Scientist: The target is a DksA/TraR C4-type zinc finger domain-containing protein from Burkholderiales, and the site lies on its helices.

Target sequence: MSATLHPDPGLLATGVVHVDELKARLLARARELMAQDAVLRERLASQQSVTTNTFVAGTEGACATEADDEVIALLRHEQDELRAVQDALTRLAEGTYGACLECDEPIGAMRLSVLPEAALCVGCQGMAEHRAGHQASR

Starting 63-residue minibinder: MFYDEDWNASILRLYAIAIRQLESKEDREKERKLDEVVHRLETGGDRNPPSVFDAIIDILEEA

Backbone model:
């Protein structure tokens, strides 16, 4: 049955949310993020080795430091995304996936199909972004 | 040695997800495989977080 949407009858009555497909997407994304994180950490270690080997670090440190800062920023971003993906996988395992963590209302099938790791409905997400620029975990 | 605390936290978080899902499905065979993967990390002295993470993902994909 290739065309049948597969909602769990008691868990996801929010339309056409396919839990098994969302789980697979979240797992694939987690694998991607961890692989990218490993590459960035290896790149950072290599850049730090080059900086140590050049004795002009006092005058050239700004260039090397800027390259390190870019990699560190990418690592931070990737870790934040990985955390959100893992939190969504936790909600799938707990049976609470699809409910907004702030107001407990449905996040919505459309939002989840675009952003499976979403923890907040659109309204609560907007409030969290205004409050601090950093989103509180759950 | 420059293992980031974030790597360990990510693996432990994924392990917790896997345990919860496998207990819910009563899949003892995959629970044993999960325990073997984590045991390998602890006893091998070869701390390779990406390979452990991938192994847990593989188990979750099969569940």
């Amino acid at each position: 049955m290739s065309a049948t949407l597969h909602p769990d009858p008691g868990l996801l009555a929010t339309g056409v949310v396919h839990v098994d497909e969302l789980k697979a997407r979240l797992l694939a994304r987690a694998r991607e993020l961890m692989a990218q994180d490993a590459v960035l950490r290896e790149r950072l270690a290599s850049q730090q080795s080059v900086t140590t080997n050049t004795f002009v670090a006092g005058t050239e440190g700004a260039c090397a430091t800027e390259a390190d800062d870019e990699v560190i920023a990418l690592l931070r971003h990737e870790q934040d995304e990985l955390r959100a993906v893992q939190d969504a996988l936790t909600r799938l395992a707990e049976g609470t996936y699809g409910a907004c963590l702030e107001c407990d209302e449905p996040i919505g099938a459309m939002r989840l199909s675009v952003l499976p790791e979403a923890a907040l409905c659109v309204g609560c997400q907007g409030m969290a972004e205004h409050r601090a620029g950093h989103q509180a975990s759950r | 040695m420059f293992y980031d605390e974030d790597w360990n936290a990510s693996i432990l978080r994924l392990y917790a997800i896997a345990i919860r899902q496998l207990e819910s499905k009563e899949d003892r065979e995959k629970e044993r495989k999960l325990d073997e993967v984590v045991h390998r990390l602890e006893t091998g002295g070869d701390r390779n977080p990406p390979s452990v993470f991938d192994a847990i993902i593989d188990i979750l994909e099969e569940a």

Colleague: The binder's first and third helices meet a surface that mixes nonpolar target residues, such as Leu27 and Met34, with polar ones, such as Arg31, Arg41 and Gln86. Every structure and outcome here is computed by a model rather than measured.

Scientist: Each design alters the baseline, the best binder so far. What does Leu14Val + Asp54Met + Ile57Thr do?

Colleague: Leu14 grazes target Gln86, Asp54 pairs with target Arg31, and Ile57 rests against target Leu27 and Arg31. Predicted binding is far weaker, so the baseline stays. No reliable complex emerges, though small, polar threonine may suit Ile57's place poorly.

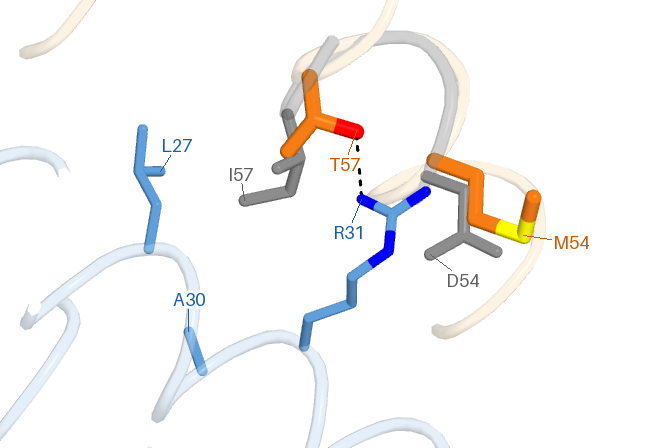
Ile57Thr and Asp54Met near target Leu27, Ala30 and Arg31, with old side chains gray, new ones orange and target residues blue. Each close-up shows one of several predicted models, with close polar atoms joined by dashes; the description keeps to bonds found in a majority of the models.

Scientist: What about Trp7Leu + Pro50Ile?

Colleague: Trp7 covers target Met34, Asp37, Ala38 and Arg41, hydrogen-bonding to Asp37, while Pro50 hardly reaches target Ala38. The pair is expected to enhance affinity and is kept. Leu7 retains target Met34, Ile50 meets Met34 and Ala38, and binder Arg13 settles against target Arg83. Two aliphatic side chains may cover the Met34 patch better than one large ring.

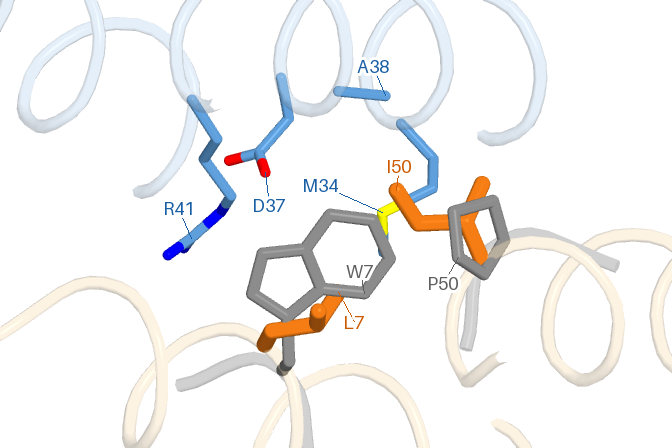
Trp7Leu and Pro50Ile beside target Met34, Asp37, Ala38 and Arg41.

Scientist: And Arg13Tyr + Arg20Lys?

Colleague: Arg13 lies against the like-charged target Arg83 and hydrogen-bonds to Gln86. Arg20 touches target Ala93 and forms a salt bridge with Glu94. Predicted binding is about the same, so neither is kept. Tyr13 hydrogen-bonds to target Asp87 and Thr90, while Lys20 loses the bridge, so gains and losses may cancel.

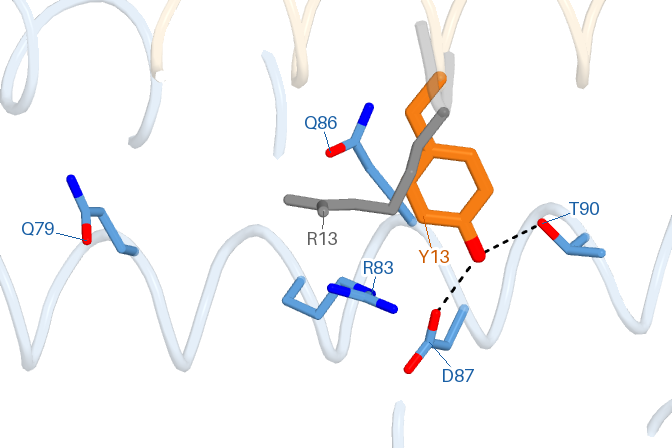
Arg13Tyr among target Arg83, Gln86, Asp87 and Thr90.

Scientist: How does Leu14Ile + Leu60Met fare?

Colleague: Leu14 only brushes target Gln86, while Leu60 contacts target Leu27 and has a backbone hydrogen bond with Lys23. This design is much less likely to bind, by the model, and is dropped. Its placement is too uncertain for contacts to explain why.

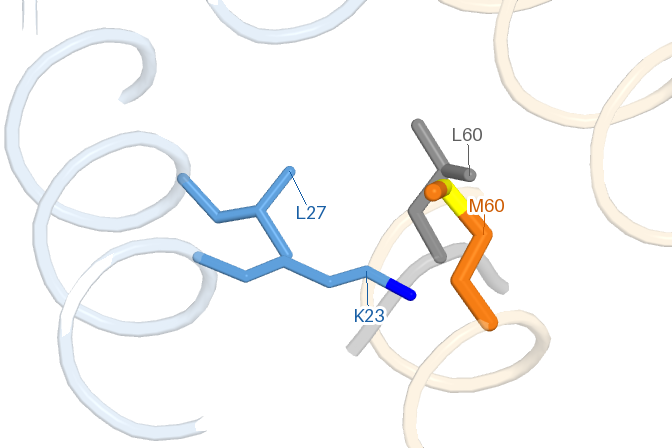
Leu60Met beside target Lys23 and Leu27.

Scientist: What happens with Gln21Glu + Ile57Leu?

Colleague: Gln21 scarcely meets target Lys23, and Ile57 sits on target Leu27 and Arg31. Predicted binding is stronger, making this the baseline. Glu21 forms a salt bridge with target Lys23, and Leu57 lies against target Ala30 and Arg31. Charge pairing, altered packing or both could be responsible.

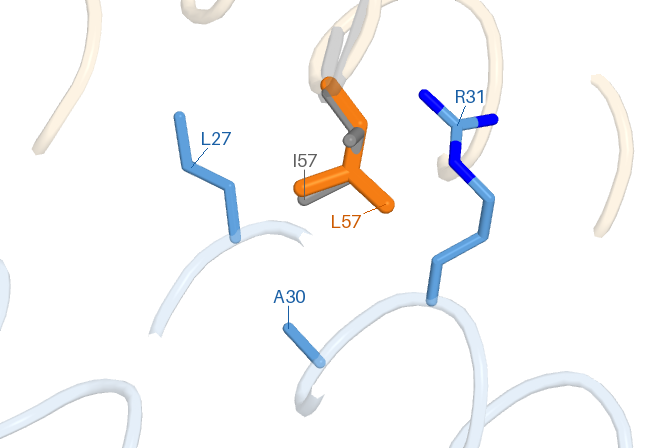
Ile57Leu against target Leu27, Ala30 and Arg31.

Scientist: And Leu14Val + Asp54Pro?

Colleague: These replace the faint contact with target Gln86 and a salt bridge to target Arg31. They are expected to reduce affinity greatly and are discarded. No dependable pose emerges. Proline may disturb the third helix, but every design that replaces Leu14 has fared badly, so that leucine may support the binder's fold.

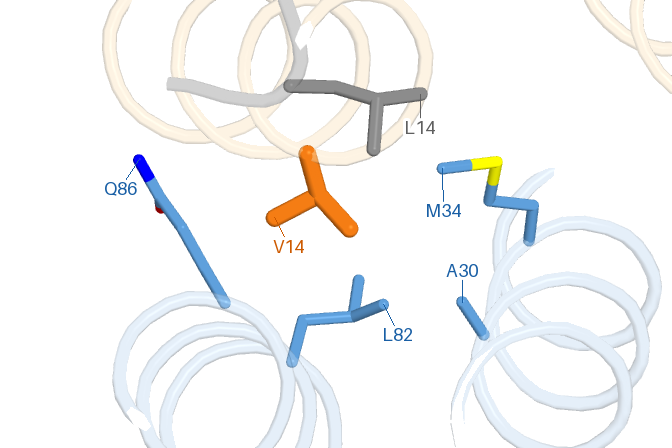
Leu14Val near target Ala30, Met34, Leu82 and Gln86.

Scientist: What does Leu7Tyr + Asp54Ala do?

Colleague: Leu7 now touches target Met34 and Arg41, and Asp54 still pairs with target Arg31. Expected affinity is essentially unchanged, and the baseline stands. Tyr7 adds a hydrogen bond to target Asp37, and binder Asp6 pairs with target Arg41, perhaps offsetting the bridge that Ala54 loses.

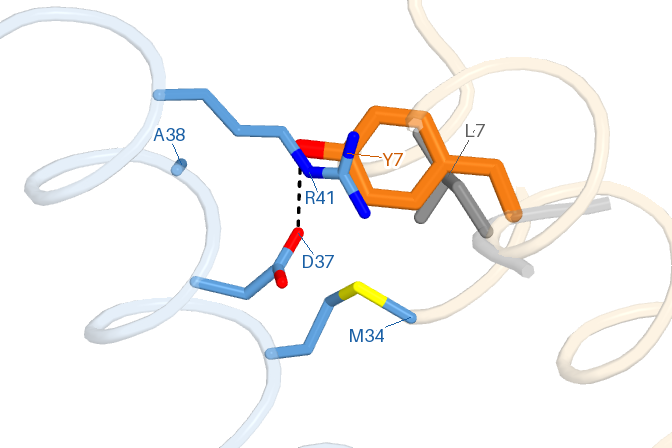
Leu7Tyr beside target Met34, Asp37 and Arg41.

Scientist: How about Tyr3Leu + Asp54Phe?

Colleague: Tyr3 has a backbone hydrogen bond with target Arg41, and Asp54 has its bridge to target Arg31. The model finds this design more likely to bind, so both carry forward. Leu3 keeps the bond and reaches target Leu75. Phe54 spreads over target Arg31, Met34 and Ala35, although binder Phe53 leaves target Ala30. The added nonpolar contact plausibly outweighs the lost bridge.

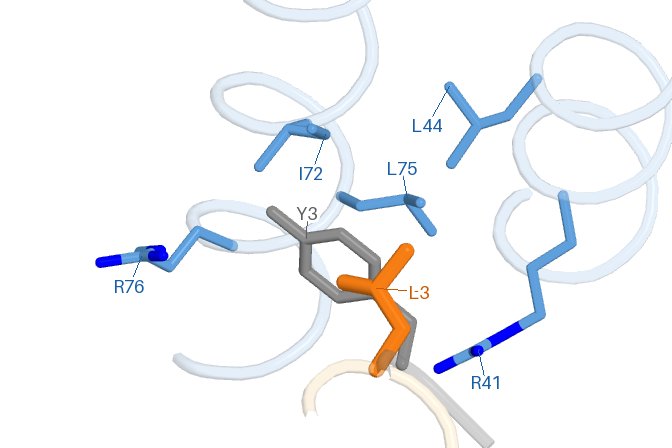
Tyr3Leu near target Arg41, Leu44 and Leu75.

Scientist: And Ser10Phe + Arg13Tyr?

Colleague: Ser10 has a backbone hydrogen bond with target Gln86, and Arg13 contacts target Arg83 and Gln86. Predicted binding is far weaker, so both are dropped. The model cannot place the binder reliably. Since Tyr13 is tolerated in an earlier design, crowding by Phe10 is the likelier cause.

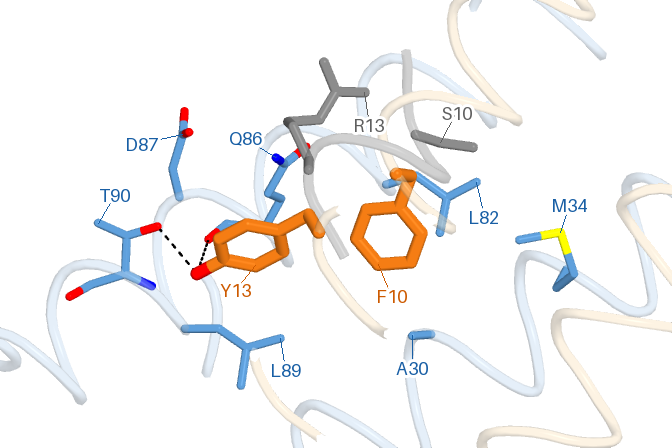
Ser10Phe and Arg13Tyr near target Met34, Leu82, Gln86 and Thr90.

Scientist: What comes of Asp6Arg + Arg20Ile + Glu23Arg?

Colleague: Asp6 touches target Gln79, Arg20 touches target Ala93 and Glu94, and binder Glu23 has no lasting target contact. The trio is expected to enhance affinity and joins the baseline. Arg6 pairs with target Asp80 despite the nearby positive Arg76, Ile20 keeps target Ala93, and binder Arg23 stays uninvolved. The new salt bridge may help, though its effect isn't isolated.

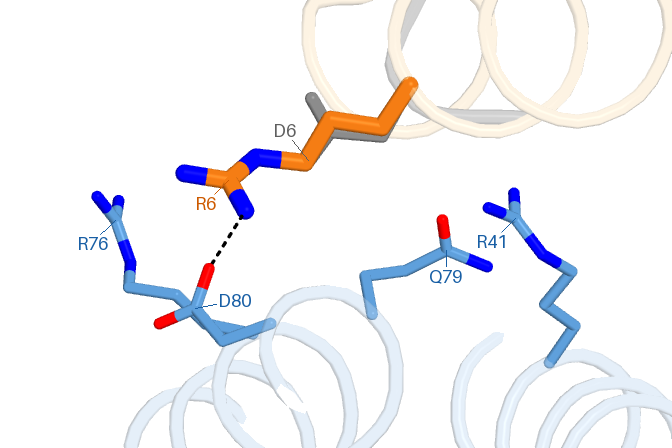
Asp6Arg beside target Arg76, Gln79 and Asp80.

Scientist: And Lys25His + Glu61Lys?

Colleague: Lys25 sits near the like-charged target Lys23, while Glu61 touches target Leu27 and pairs with Arg31. Binding is far less likely, by the model, and the baseline holds. There is no trustworthy pose, but Lys61 would presumably repel the arginine that glutamate attracts.

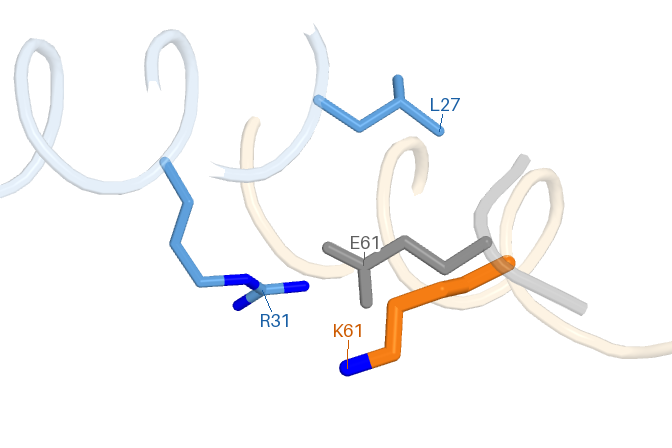
Glu61Lys, laid onto the earlier design's pose, near target Leu27 and Arg31.

Scientist: What about Ser10Pro + Ile19Leu + Phe53Tyr?

Colleague: Ser10 bonds with target Gln86, Ile19 has no consistent target partner, and Phe53 rests on target Met34 and Leu82. Predicted binding is much weaker, so none is kept. Pro10 touches target Met34 and Leu82, and Tyr53 hydrogen-bonds to target Gln86. However, binder Leu3 and Asp4 lose target Arg41, and Leu3 also loses target Leu75. Proline may distort the first helix and displace its beginning.

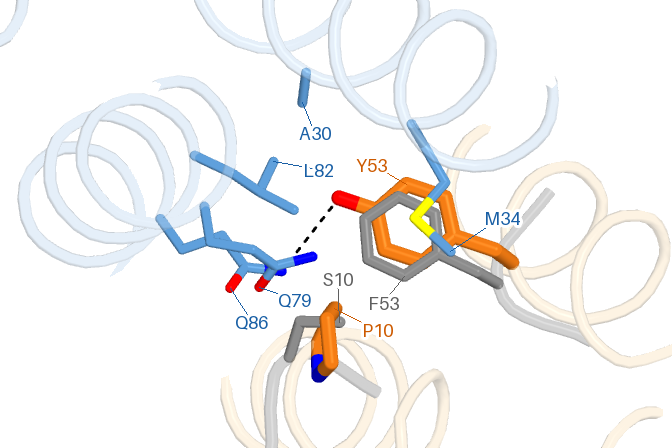
Ser10Pro and Phe53Tyr near target Met34, Leu82 and Gln86.

Scientist: How does Arg13Gln + Ala16Asp compare?

Colleague: Arg13 lies against target Arg83 and Gln86, while Ala16 makes no stable target contact. Modelled affinity hardly moves, leaving the baseline in place. Gln13 hydrogen-bonds to target Asp87 and Thr90 instead of Gln86, possibly an even trade. Binder Phe53 gains contact with target Gln86, and Asp16 finds no partner.

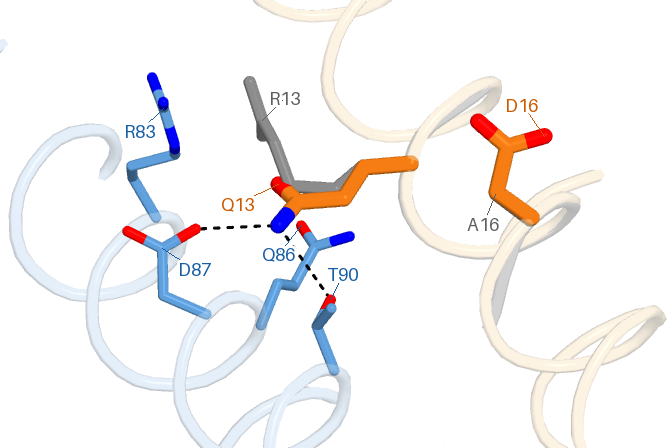
Arg13Gln and Ala16Asp with target Arg83, Gln86, Asp87 and Thr90.

Scientist: And Met1Ser + Arg13Gln + Phe53Tyr?

Colleague: Met1, in a loop, has no regular target contact. Arg13 meets target Arg83 and Gln86, and Phe53 meets target Met34 and Leu82. Predicted binding is stronger, and all three are adopted. Ser1 stays free, while Gln13 hydrogen-bonds to target Gln86, Asp87 and Thr90. Tyr53 keeps its packing and bonds to target Gln86, and binder Arg6 and Ser10 gain hydrogen bonds with target Gln79. This wider polar network may explain the gain, and it points to Pro10 rather than Tyr53 as the earlier problem.

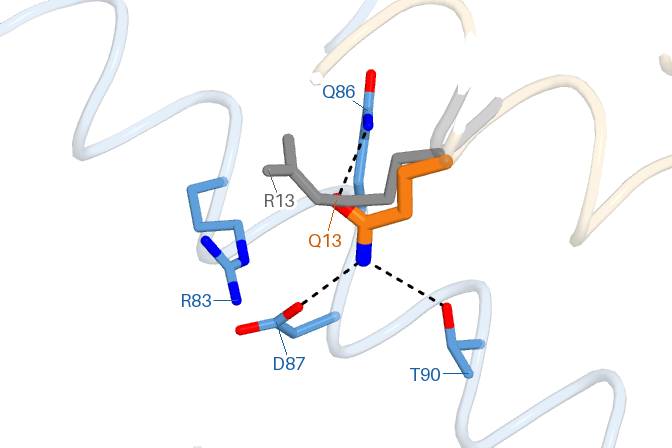
Arg13Gln among target Arg83, Gln86, Asp87 and Thr90.

Scientist: What does Ser10Ala + Gly44Lys do?

Colleague: Ser10 bonds with target Gln79 and Gln86, while the binder's loop residue Gly44 has no lasting target contact. The design is about as likely to bind, by the model, and is not adopted. Ala10 keeps only the backbone bond with target Gln86, and Lys44 stays uninvolved, suggesting that serine's hydroxyl is dispensable.

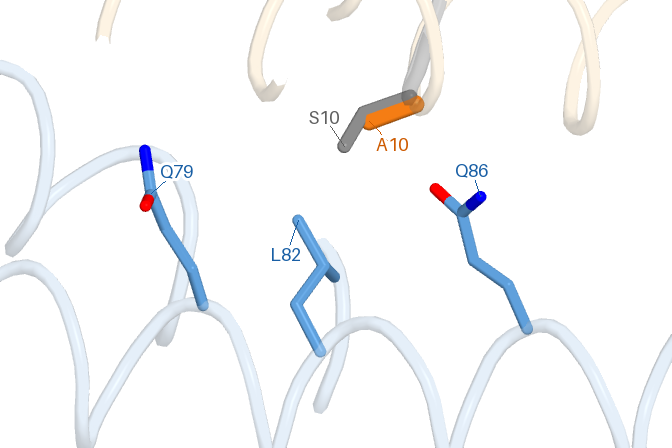
Ser10Ala beside target Gln79, Leu82 and Gln86.

Scientist: And Ile17Phe + Leu57Gln?

Colleague: Ile17 nestles against target Gln86, Leu89 and Thr90, and Leu57 against target Ala30 and Arg31. These substitutions are expected to reduce affinity sharply and are dropped. No reliable complex is predicted. Phenylalanine may be too bulky here, glutamine too polar, or both.

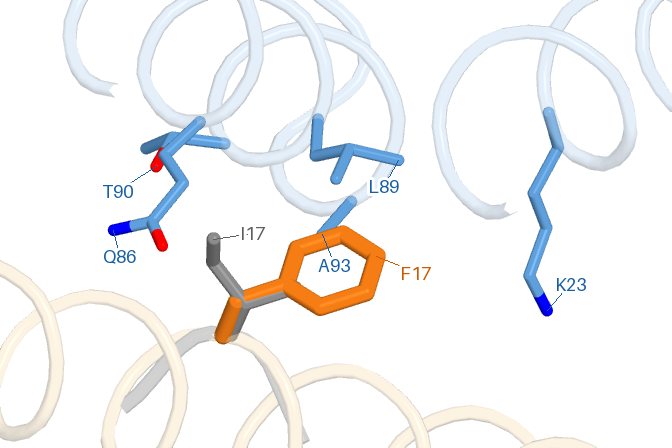
Ile17Phe, laid onto the earlier design's pose, near target Gln86, Leu89 and Thr90.

Scientist: Which design is best overall?

Colleague: It is the baseline completed by Met1Ser + Arg13Gln + Phe53Tyr, with far stronger predicted binding than the starting design.

Its sequence: SFLDERLNASILQLYAIAIIELRSKEDREKERKLDEVVHRLETGGDRNPISVYFAILDILEEA

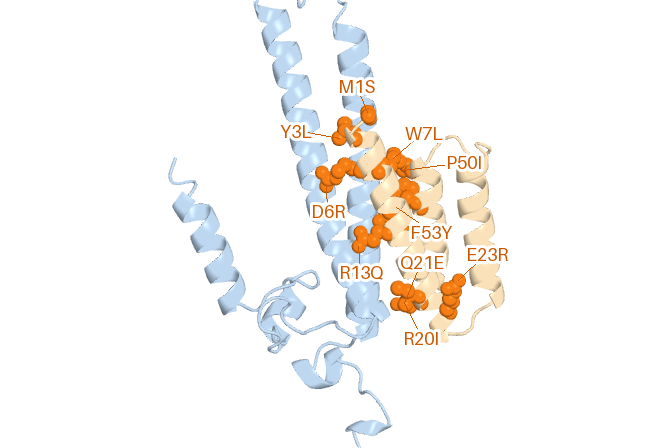
The whole final complex, with the target pale blue, the binder pale orange and side chains that differ from the start as orange spheres.

Scientist: So what does this target want from a binder?

Colleague: The substitutions come in groups, so individual roles are inferred. The predictions favor binder Leu7, Ile50, Tyr53 and Phe54 packed around target Met34, with aliphatic side chains at binder positions 3, 17, 57 and 60. Around target Gln86, they favor a small residue at binder position 10 and neutral hydrogen-bonding partners at 13 and 53. They also favor opposite charges: binder Asp4 with target Arg41, Arg6 with target Asp80, Glu21 with target Lys23, and Asp58 and Glu61 with target Arg31.

The favored designs keep binder Leu14 and avoid proline at 10 or 54, bulky rings at 10 or 17, polar residues at 57, and positive charge at 61.